# Designing a minibinder for Spiroplasma HU-beta

The target is the DNA-binding protein HU-beta from Spiroplasma.

Target sequence: MKKVMINDLAKQLASKANLTQKRSKELINLTFELISDELTNDNEVLISNFGKFKTINVNREETVLKQEQYKIRASKTVSFSSAKKFNQYFRRVNHE

Starting binder sequence: SAFQQMMINLFIRYIKNLKKKGVKDEELADTFLNQAYNLAKESKEGFEMAEDLTKEFLKKFPGEAAEIAKKGWEVIKKKFGQ

Predicted starting complex, target first:
């Protein structure tokens, strides 16, 4: 199994979009920077057929970390839900 | 993997943005630890991603945030690091 890295994707984007590899990597990074910025403003980002980014409120069970004399306090964090959340969709397609 | 690398970079930037908004190191570390805990809880692959995220957090947020994160990460490793 081949592990594809960001530089490999930038090379493919550069070829398909007639850009330099450097510029392609910059655009990939900028895309994720824009997503982070929207999440910082408590906005959701939905990318069709890929997934959804959102913030969630997290309450940790004190008991698990209390035994180690450490507690993670309630806070927001980032959640990503992939297109694989459409497992029911894939099941319907496979039954045809 | 490219996806894991991009997701780590996204999370680190999110925390960096919080710091720019005046969020204090204690909360920055808690935000990281909540993310690392959620990843480590889900699967072995999630635990590996949490390890990589931890390395990046400690590199990018030294000082008090790093000290708090190290302590919490050791607890997460003990719970899920098998």
């Amino acid at each position: 199994m081949k592990k594809v890295m960001i530089n490999d994707l930038a090379k493919q984007l550069a070829s398909k979009a007639n850009l330099t590899q450097k510029r392609s990597k910059e655009l990939i990074n900028l895309t994720f920077e824009l997503i982070s910025d929207e999440l910082t403003n408590d906005n959701e980002v939905l990318i069709s057929n890929f997934g959804k980014f959102k913030t969630i409120n997290v309450n940790r069970e004190e008991t698990v970390l209390k035994q180690e004399q450490y507690k993670i306090r309630a806070s927001k964090t980032v959640s990503f839900s992939s297109a694989k959340k459409f497992n029911q969709y894939f099941r319907r397609v496979n039954h045809e | 993997s490219a996806f894991q690398q991009m997701m780590i970079n996204l999370f680190i930037r999110y925390i960096k943005n919080l710091k720019k908004k005046g969020v204090k190191d204690e909360e920055l570390a808690d935000t990281f630890l909540n993310q690392a805990y959620n990843l480590a809880k889900e699967s072995k692959e999630g635990f590996e991603m949490a390890e990589d995220l931890t390395k990046e957090f400690l590199k990018k947020f030294p000082g008090e945030a790093a000290e708090i994160a190290k302590k919490g990460w050791e607890v997460i490793k003990k719970k899920f690091g098998q």

All structures and binding outcomes here are computed predictions, with no experiments behind them.

## The binder's first helix and the target's Arg73 loop

The first variant is p.Gln5Lys + p.Asp30Phe. In the starting design, Gln5 rests against the target's Met5 and Ile6, and Asp30 forms a salt bridge with the target's Arg73. Predicted engagement of the target wanes, so the starting design remains the current lead. The variant cannot be placed reliably on the target. Phenylalanine cannot form the salt bridge, which may matter, but the lysine could also be responsible.

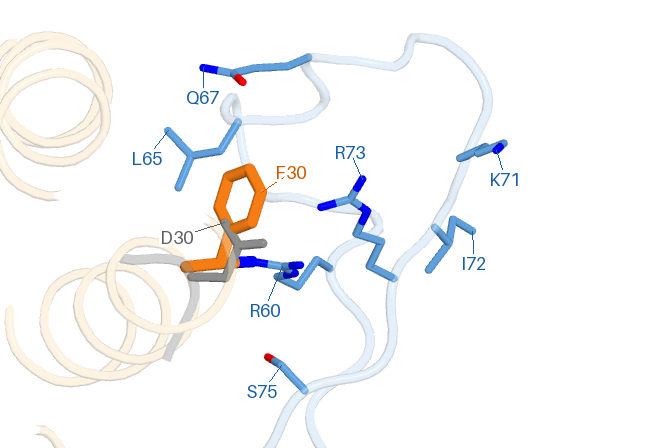
Close-up of p.Asp30Phe near target Arg60, Ile72, Arg73 and Ser75, with the old side chain gray, the new one orange and target residues blue. Dashes in these pictures mark polar contacts in a single prediction; the description keeps to bonds found in a majority of the models.

In p.Phe3Ile + p.Gln5Tyr + p.Val75Phe, Gln5 changes again, along with Phe3, which meets the target's Phe50 and Phe80, and Val75, which meets its Leu65 and Glu68. The target is expected to be bound about as well as by the current lead, which stays. The binder's Ile3 finds no lasting partner, while its Tyr5 touches target Ile6 and its Phe75 touches target Tyr70. New aromatic contacts may offset the lost ones.

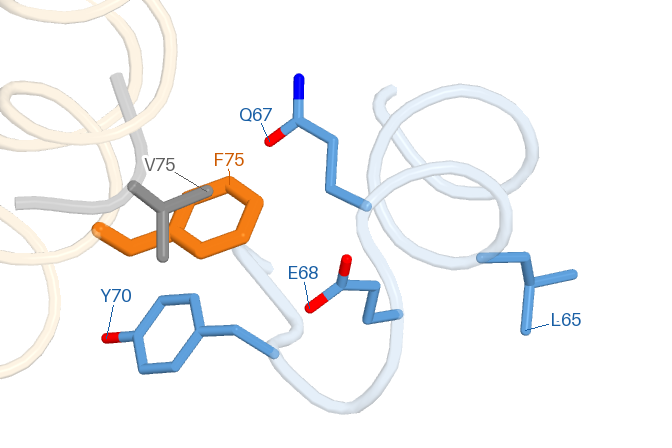
Close-up of p.Val75Phe with target Leu65, Gln67, Glu68 and Tyr70.

Next is p.Gln5Glu + p.Arg13Asn + p.Ile68Arg. Alongside Gln5, this replaces Arg13, which forms salt bridges with target Glu33 and Asp37, and Ile68, which leans on target Tyr70. The modelled interaction gains strength, and this variant becomes the current lead. Glu5 keeps the old contacts and adds a hydrogen bond to the backbone of target Ile6, plausibly because a carboxylate suits the free amide groups at the start of a helix. Binder Arg68 hydrogen-bonds with target Tyr70 and Lys71, though it lies near the like-charged target Arg73. Binder Asn13 gives up the salt bridges, so they appear dispensable. No mutation can be credited alone.

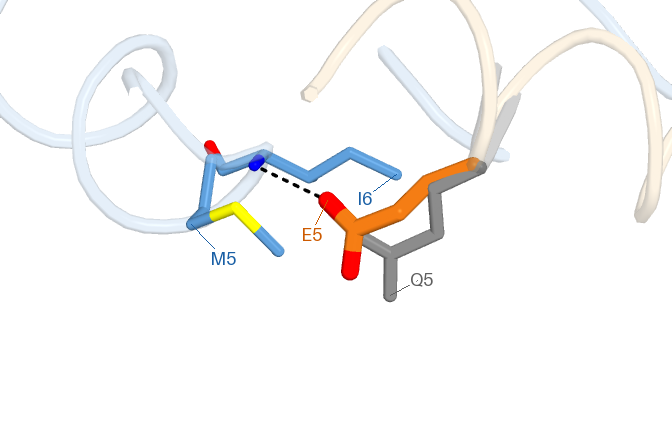
Close-up of p.Gln5Glu with target Met5 and Ile6.

## The binder's second and third helices

The mutation p.Gln35Phe replaces a glutamine that hydrogen-bonds to target Thr77 and the backbone of target Val78. The predicted complex seems more tightly bound, and the mutation is carried forward. The new ring lies against that valine, and the backbone of binder Thr31 gains a hydrogen bond to target Thr77. Covering a nonpolar strand residue is probably worth more here than the glutamine's hydrogen bonds, which water could also supply.

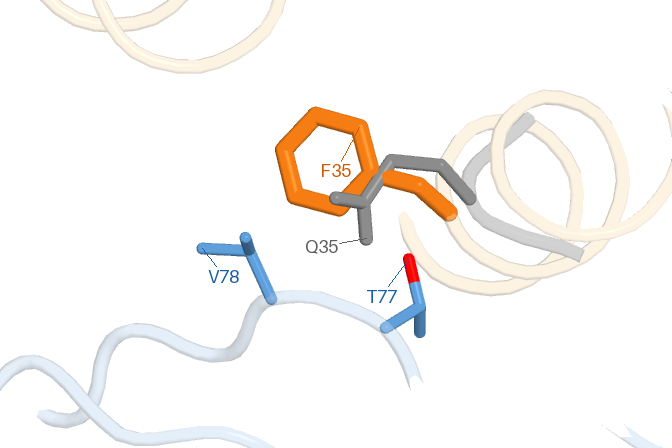
Close-up of p.Gln35Phe with target Thr77 and Val78.

With p.Leu58Ile, the change falls on a helix 3 residue that has no stable target contact. Judged against the current lead, the predicted hold is neither firmer nor looser, and the mutation is not kept. The isoleucine also stays clear of the target, and so similar a side chain probably alters little.

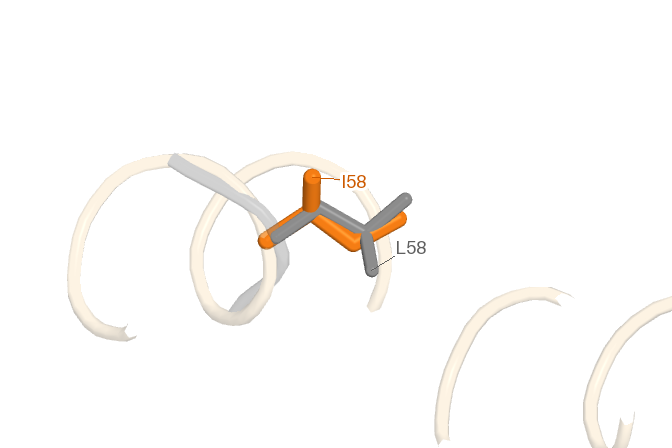
Close-up of p.Leu58Ile, with no target residue near enough to be drawn.

The variant p.Lys41Glu + p.Lys44Pro replaces two lysines, neither in regular contact with the target. Predicted engagement intensifies, making this the current lead. Binder Glu41 only grazes target Arg60, and binder Pro44 stays off the interface, so direct contacts explain little. Less positive charge may suit this basic part of the target, or proline may steady the start of helix 3.

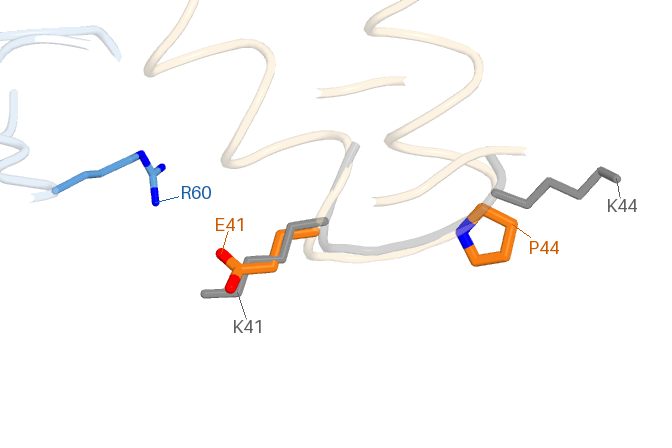
Close-up of p.Lys41Glu + p.Lys44Pro with target Arg60.

## The target's hydrophobic patch and its two nearby arginines

In p.Met6Val + p.Leu10Tyr + p.Asp30Trp, the original Met6 touches target Ile6 and Phe32, Leu10 sits among target Phe32, Ile35 and Phe53, and Asp30 lies against target Arg73. The target is expected to be bound far worse than by the current lead, so the variant is dropped. Valine and tryptophan keep their predecessors' partners, and tyrosine reaches further, to target Leu39 and Val78. However, binder Phe3 loses target Phe50, and binder Tyr14 loses target Thr55. The larger ring at position 10 may displace helix 1, though the other mutations could contribute.

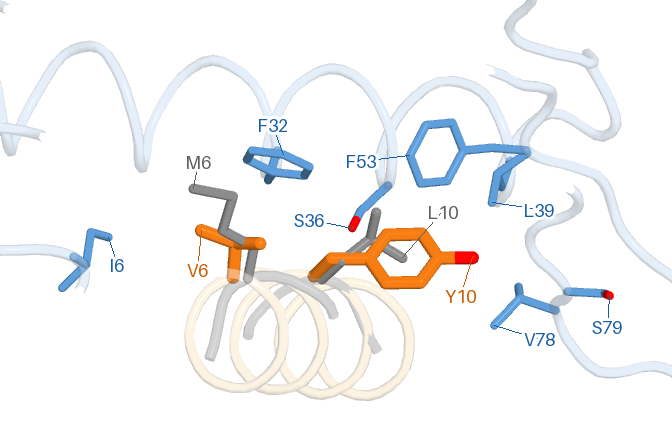
Close-up of p.Leu10Tyr + p.Met6Val with target Ile6, Phe32, Ser36, Leu39, Phe53 and Val78.

The mutation p.Glu27Asp shortens an acidic side chain that has no settled partner on the target. The modelled interaction keeps the strength of the current lead, which is retained. The aspartate does form a salt bridge with target Arg73, but a pair exposed to water probably yields little net energy.

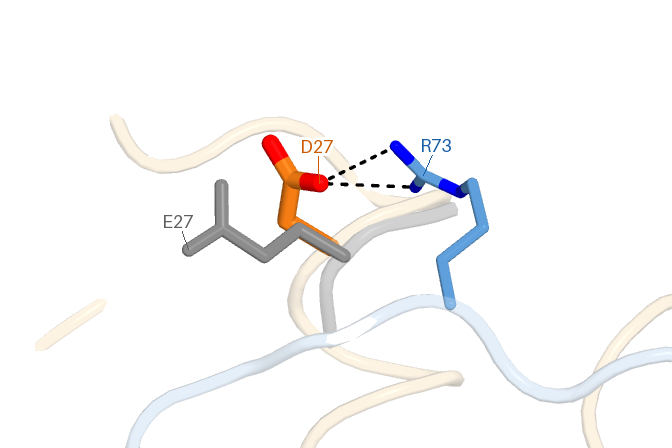
Close-up of p.Glu27Asp with target Arg73.

The pair p.Ser1Val + p.Asn38Tyr changes Ser1, which skims target Lys3, Val4 and Met5, and Asn38, which hydrogen-bonds to target Arg60. The predicted complex seems far more loosely bound, and neither mutation is kept. The valine touches target Lys3, while the tyrosine hydrogen-bonds to the backbone of target Phe80 in place of the arginine. Binder Glu41 gains a salt bridge to target Arg60 without rescuing the result. A compact polar residue may fit position 38 better, although the valine's effect is not separated.

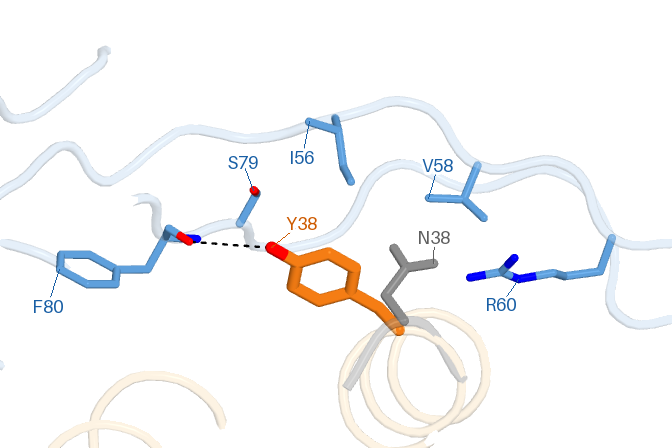
Close-up of p.Asn38Tyr with target Ile56, Val58, Arg60, Ser79 and Phe80.

The variant p.Met6Gln + p.Phe11Ile alters Met6, seated against target Ile6 and Phe32, and Phe11, which covers target Val78. Its predicted hold is far looser than that of the current lead, which stays. No dependable bound arrangement emerges. A polar amide is probably unwelcome on this hydrophobic patch, and isoleucine may not reach as far as the ring it replaces.

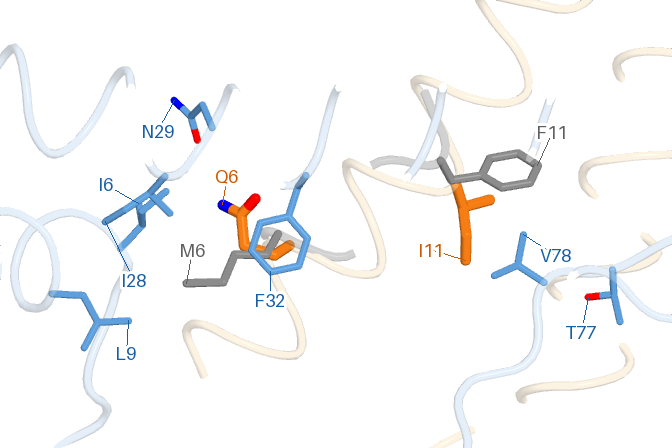
Close-up of p.Met6Gln + p.Phe11Ile with target Ile6, Leu9, Ile28, Phe32 and Val78.

In p.Glu26Tyr + p.Asn34Arg, the original Glu26 only brushes target Arg73. Asn34 touches target Val58 and hydrogen-bonds to target Arg60, Ser75 and the Arg73 backbone. Predicted engagement wanes sharply, and the variant is set aside. The tyrosine has no lasting contact. The arginine lies against target Val58 and Thr77 but makes none of the old hydrogen bonds, and binder Tyr37 and Asn38 both lose target Arg60. Disruption of this polar network is the likeliest explanation.

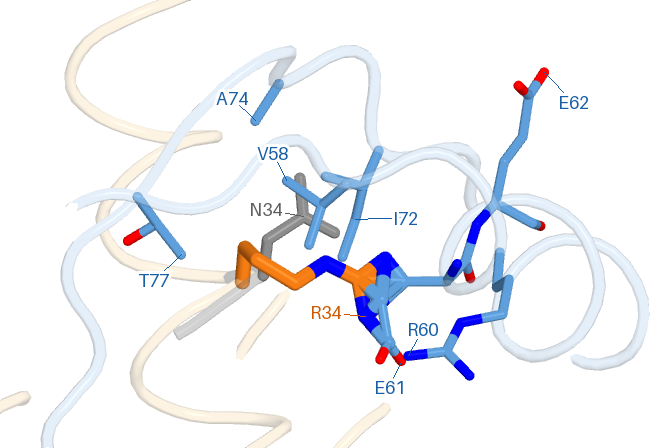
Close-up of p.Asn34Arg with target Val58, Arg60, Ile72, Ala74 and Thr77.

The mutation p.Glu27Phe returns to the glutamate that lacks a regular target partner. The target is expected to be bound worse than by the current lead, so glutamate stays. The ring does settle against target Arg73, but this contact may not repay the loss of negative charge nearby. That would fit the even result with aspartate.

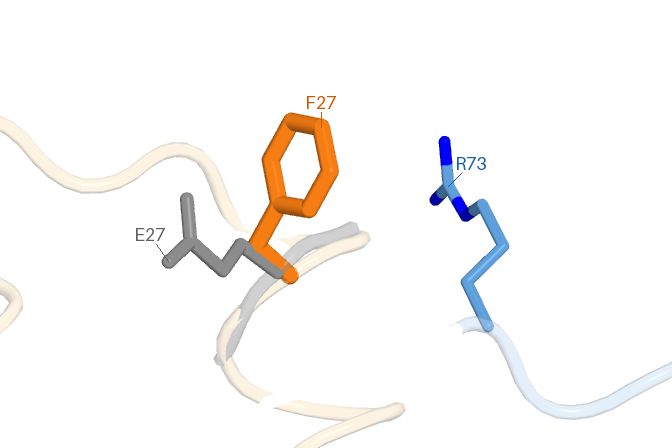
Close-up of p.Glu27Phe with target Arg73.

With p.Leu10Lys, the only change is to the leucine nestled among target Phe32, Ile35 and Phe53. The modelled interaction loses a great deal of strength, and leucine is retained. The variant has no trustworthy binding position. Lysine would have to bury its charge among nonpolar side chains, which probably costs too much.

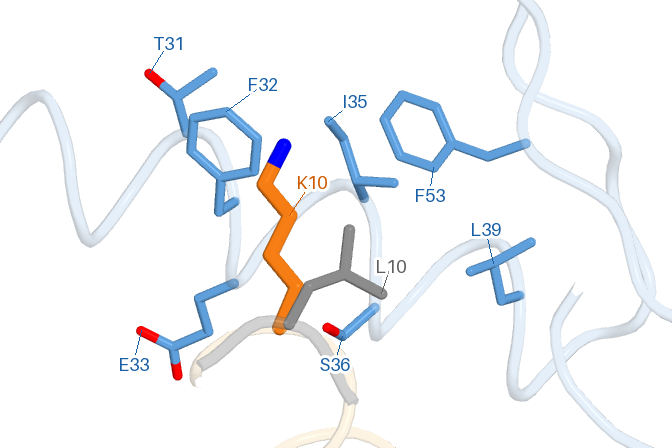
Close-up of p.Leu10Lys, laid onto the earlier design's pose, with target Phe32, Ile35, Ser36, Leu39 and Phe53.

Next comes p.Met6Trp + p.Lys21Trp + p.Glu27Trp + p.Thr31Leu. Met6 meets target Ile6 and Phe32, Lys21 grazes target Thr40, Glu27 has no fixed partner, and Thr31 touches and hydrogen-bonds to target Thr77. The predicted complex seems far more loosely bound, leaving the current lead in place. Where this variant would sit is uncertain. Tryptophan may crowd position 6, and position 27 again loses its charge, but the causes cannot be separated.

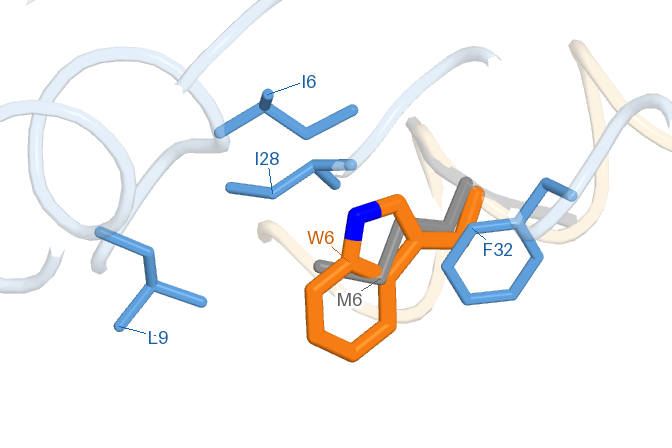
Close-up of p.Met6Trp with target Ile6, Leu9, Ile28 and Phe32.

## The binder's framework and its contact helices

The variant p.Ile15Ala + p.Asp52Glu + p.Leu58Ile + p.Lys60Gln changes residues that all lack stable target contacts. Its predicted hold is firmer, and it becomes the current lead. The new side chains also stay off the target, but binder Asp30 gains hydrogen bonds with target Arg73 and Ser75, and binder Thr31 gains one with the backbone of target Lys76. Altered internal packing may seat helix 2 better. Since p.Leu58Ile alone made no clear difference, the gain probably needs at least one of the other mutations.

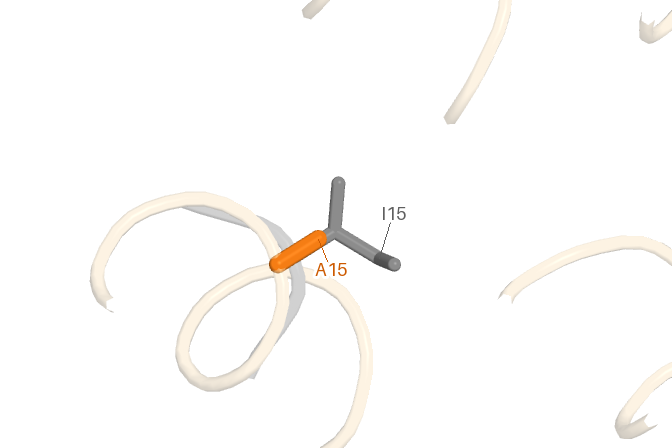
Close-up of p.Ile15Ala, with no target residue near enough to be drawn.

In p.Leu10Phe + p.Glu26Lys + p.Ile76Lys, Leu10 starts among target Phe32, Ile35 and Phe53, Glu26 at the fringe of target Arg73, and Ile76 against target Ile72. Predicted engagement wanes steeply, and the variant is discarded. The phenylalanine reaches target Leu39 and Val78 but leaves target Phe32, and neither lysine finds a partner. Binder Tyr14 loses target Thr55, as it did with tyrosine at position 10, again suggesting that a ring is too large. Added positive charge near the basic loop may also count against it.

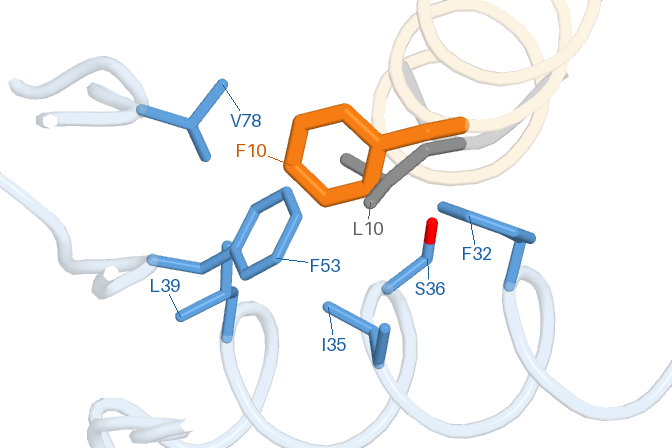
Close-up of p.Leu10Phe with target Phe32, Ile35, Ser36, Leu39, Phe53 and Val78.

The variant p.Asn13Thr + p.Asn34Thr + p.Val75Lys replaces Asn13, loosely beside target Glu33 and Ser36, and Val75, now against target Tyr70. It also replaces Asn34, with its hydrogen bonds to target Arg60, Arg73 and Ser75. The target is expected to be bound far worse than by the current lead, which stands. Binder Thr13 touches target Ser36, and binder Lys75 has no lasting contact. Binder Thr34 stays against target Val58 and Thr77 but loses the hydrogen bonds, and binder Asp30 loses contacts with target Arg73 and Ser75. Threonine probably cannot reproduce the reach of asparagine's amide, though the other mutations may add to the loss.

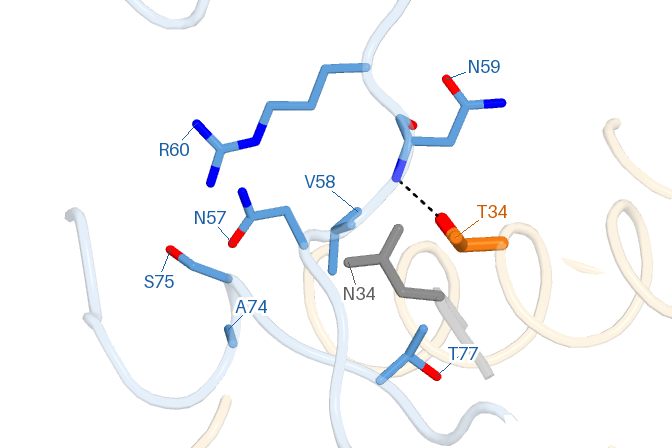
Close-up of p.Asn34Thr with target Val58, Arg60, Ala74, Ser75 and Thr77.

## The whole interface

The best design carries p.Gln5Glu + p.Arg13Asn + p.Ile15Ala + p.Gln35Phe + p.Lys41Glu + p.Lys44Pro + p.Asp52Glu + p.Leu58Ile + p.Lys60Gln + p.Ile68Arg. It is predicted to bind far better than the starting design, with a confidently modelled interface.

Final binder sequence: SAFQEMMINLFINYAKNLKKKGVKDEELADTFLNFAYNLAEESPEGFEMAEELTKEFIKQFPGEAAERAKKGWEVIKKKFGQ

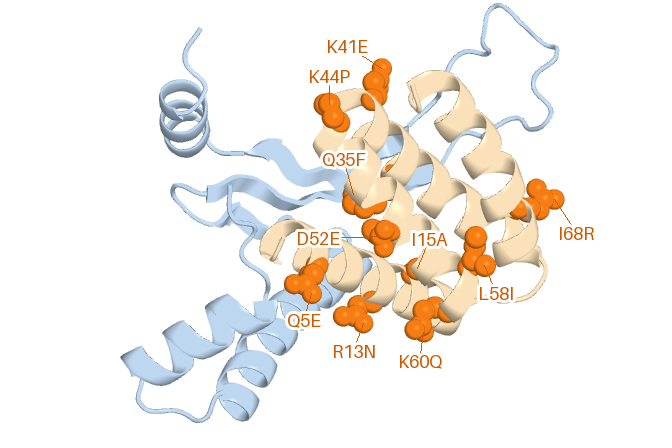
The whole final complex, with the target pale blue, the binder pale orange and side chains that differ from the start as orange spheres.

The predictions favor a nonpolar face on binder helix 1, with Met6, Leu10, Phe11 and Tyr14 covering the target surface around Phe32, Ile35, Phe53 and Val78. Leucine appears to have the right size and character for position 10. On helix 2, they favor phenylalanine at position 35 against target Val78, the one gain traced to a single mutation.

Beside that patch, they favor compact polar side chains, with binder Asp30, Thr31, Asn34 and Asn38 bonding to target Arg60 and the stretch from target Arg73 to Thr77. An acid suits binder position 27, and glutamates at 5 and 41 belong to improved variants. Binder Val75 and Ile76 add nonpolar contacts with target Tyr70 and Ile72.

The predictions argue most directly against lysine at binder position 10 and phenylalanine at 27. Evidence from combined mutations also discourages rings at 10, 30 and 38, polar or bulky residues at 6, and any replacement of Asn34 that gives up its hydrogen bonds.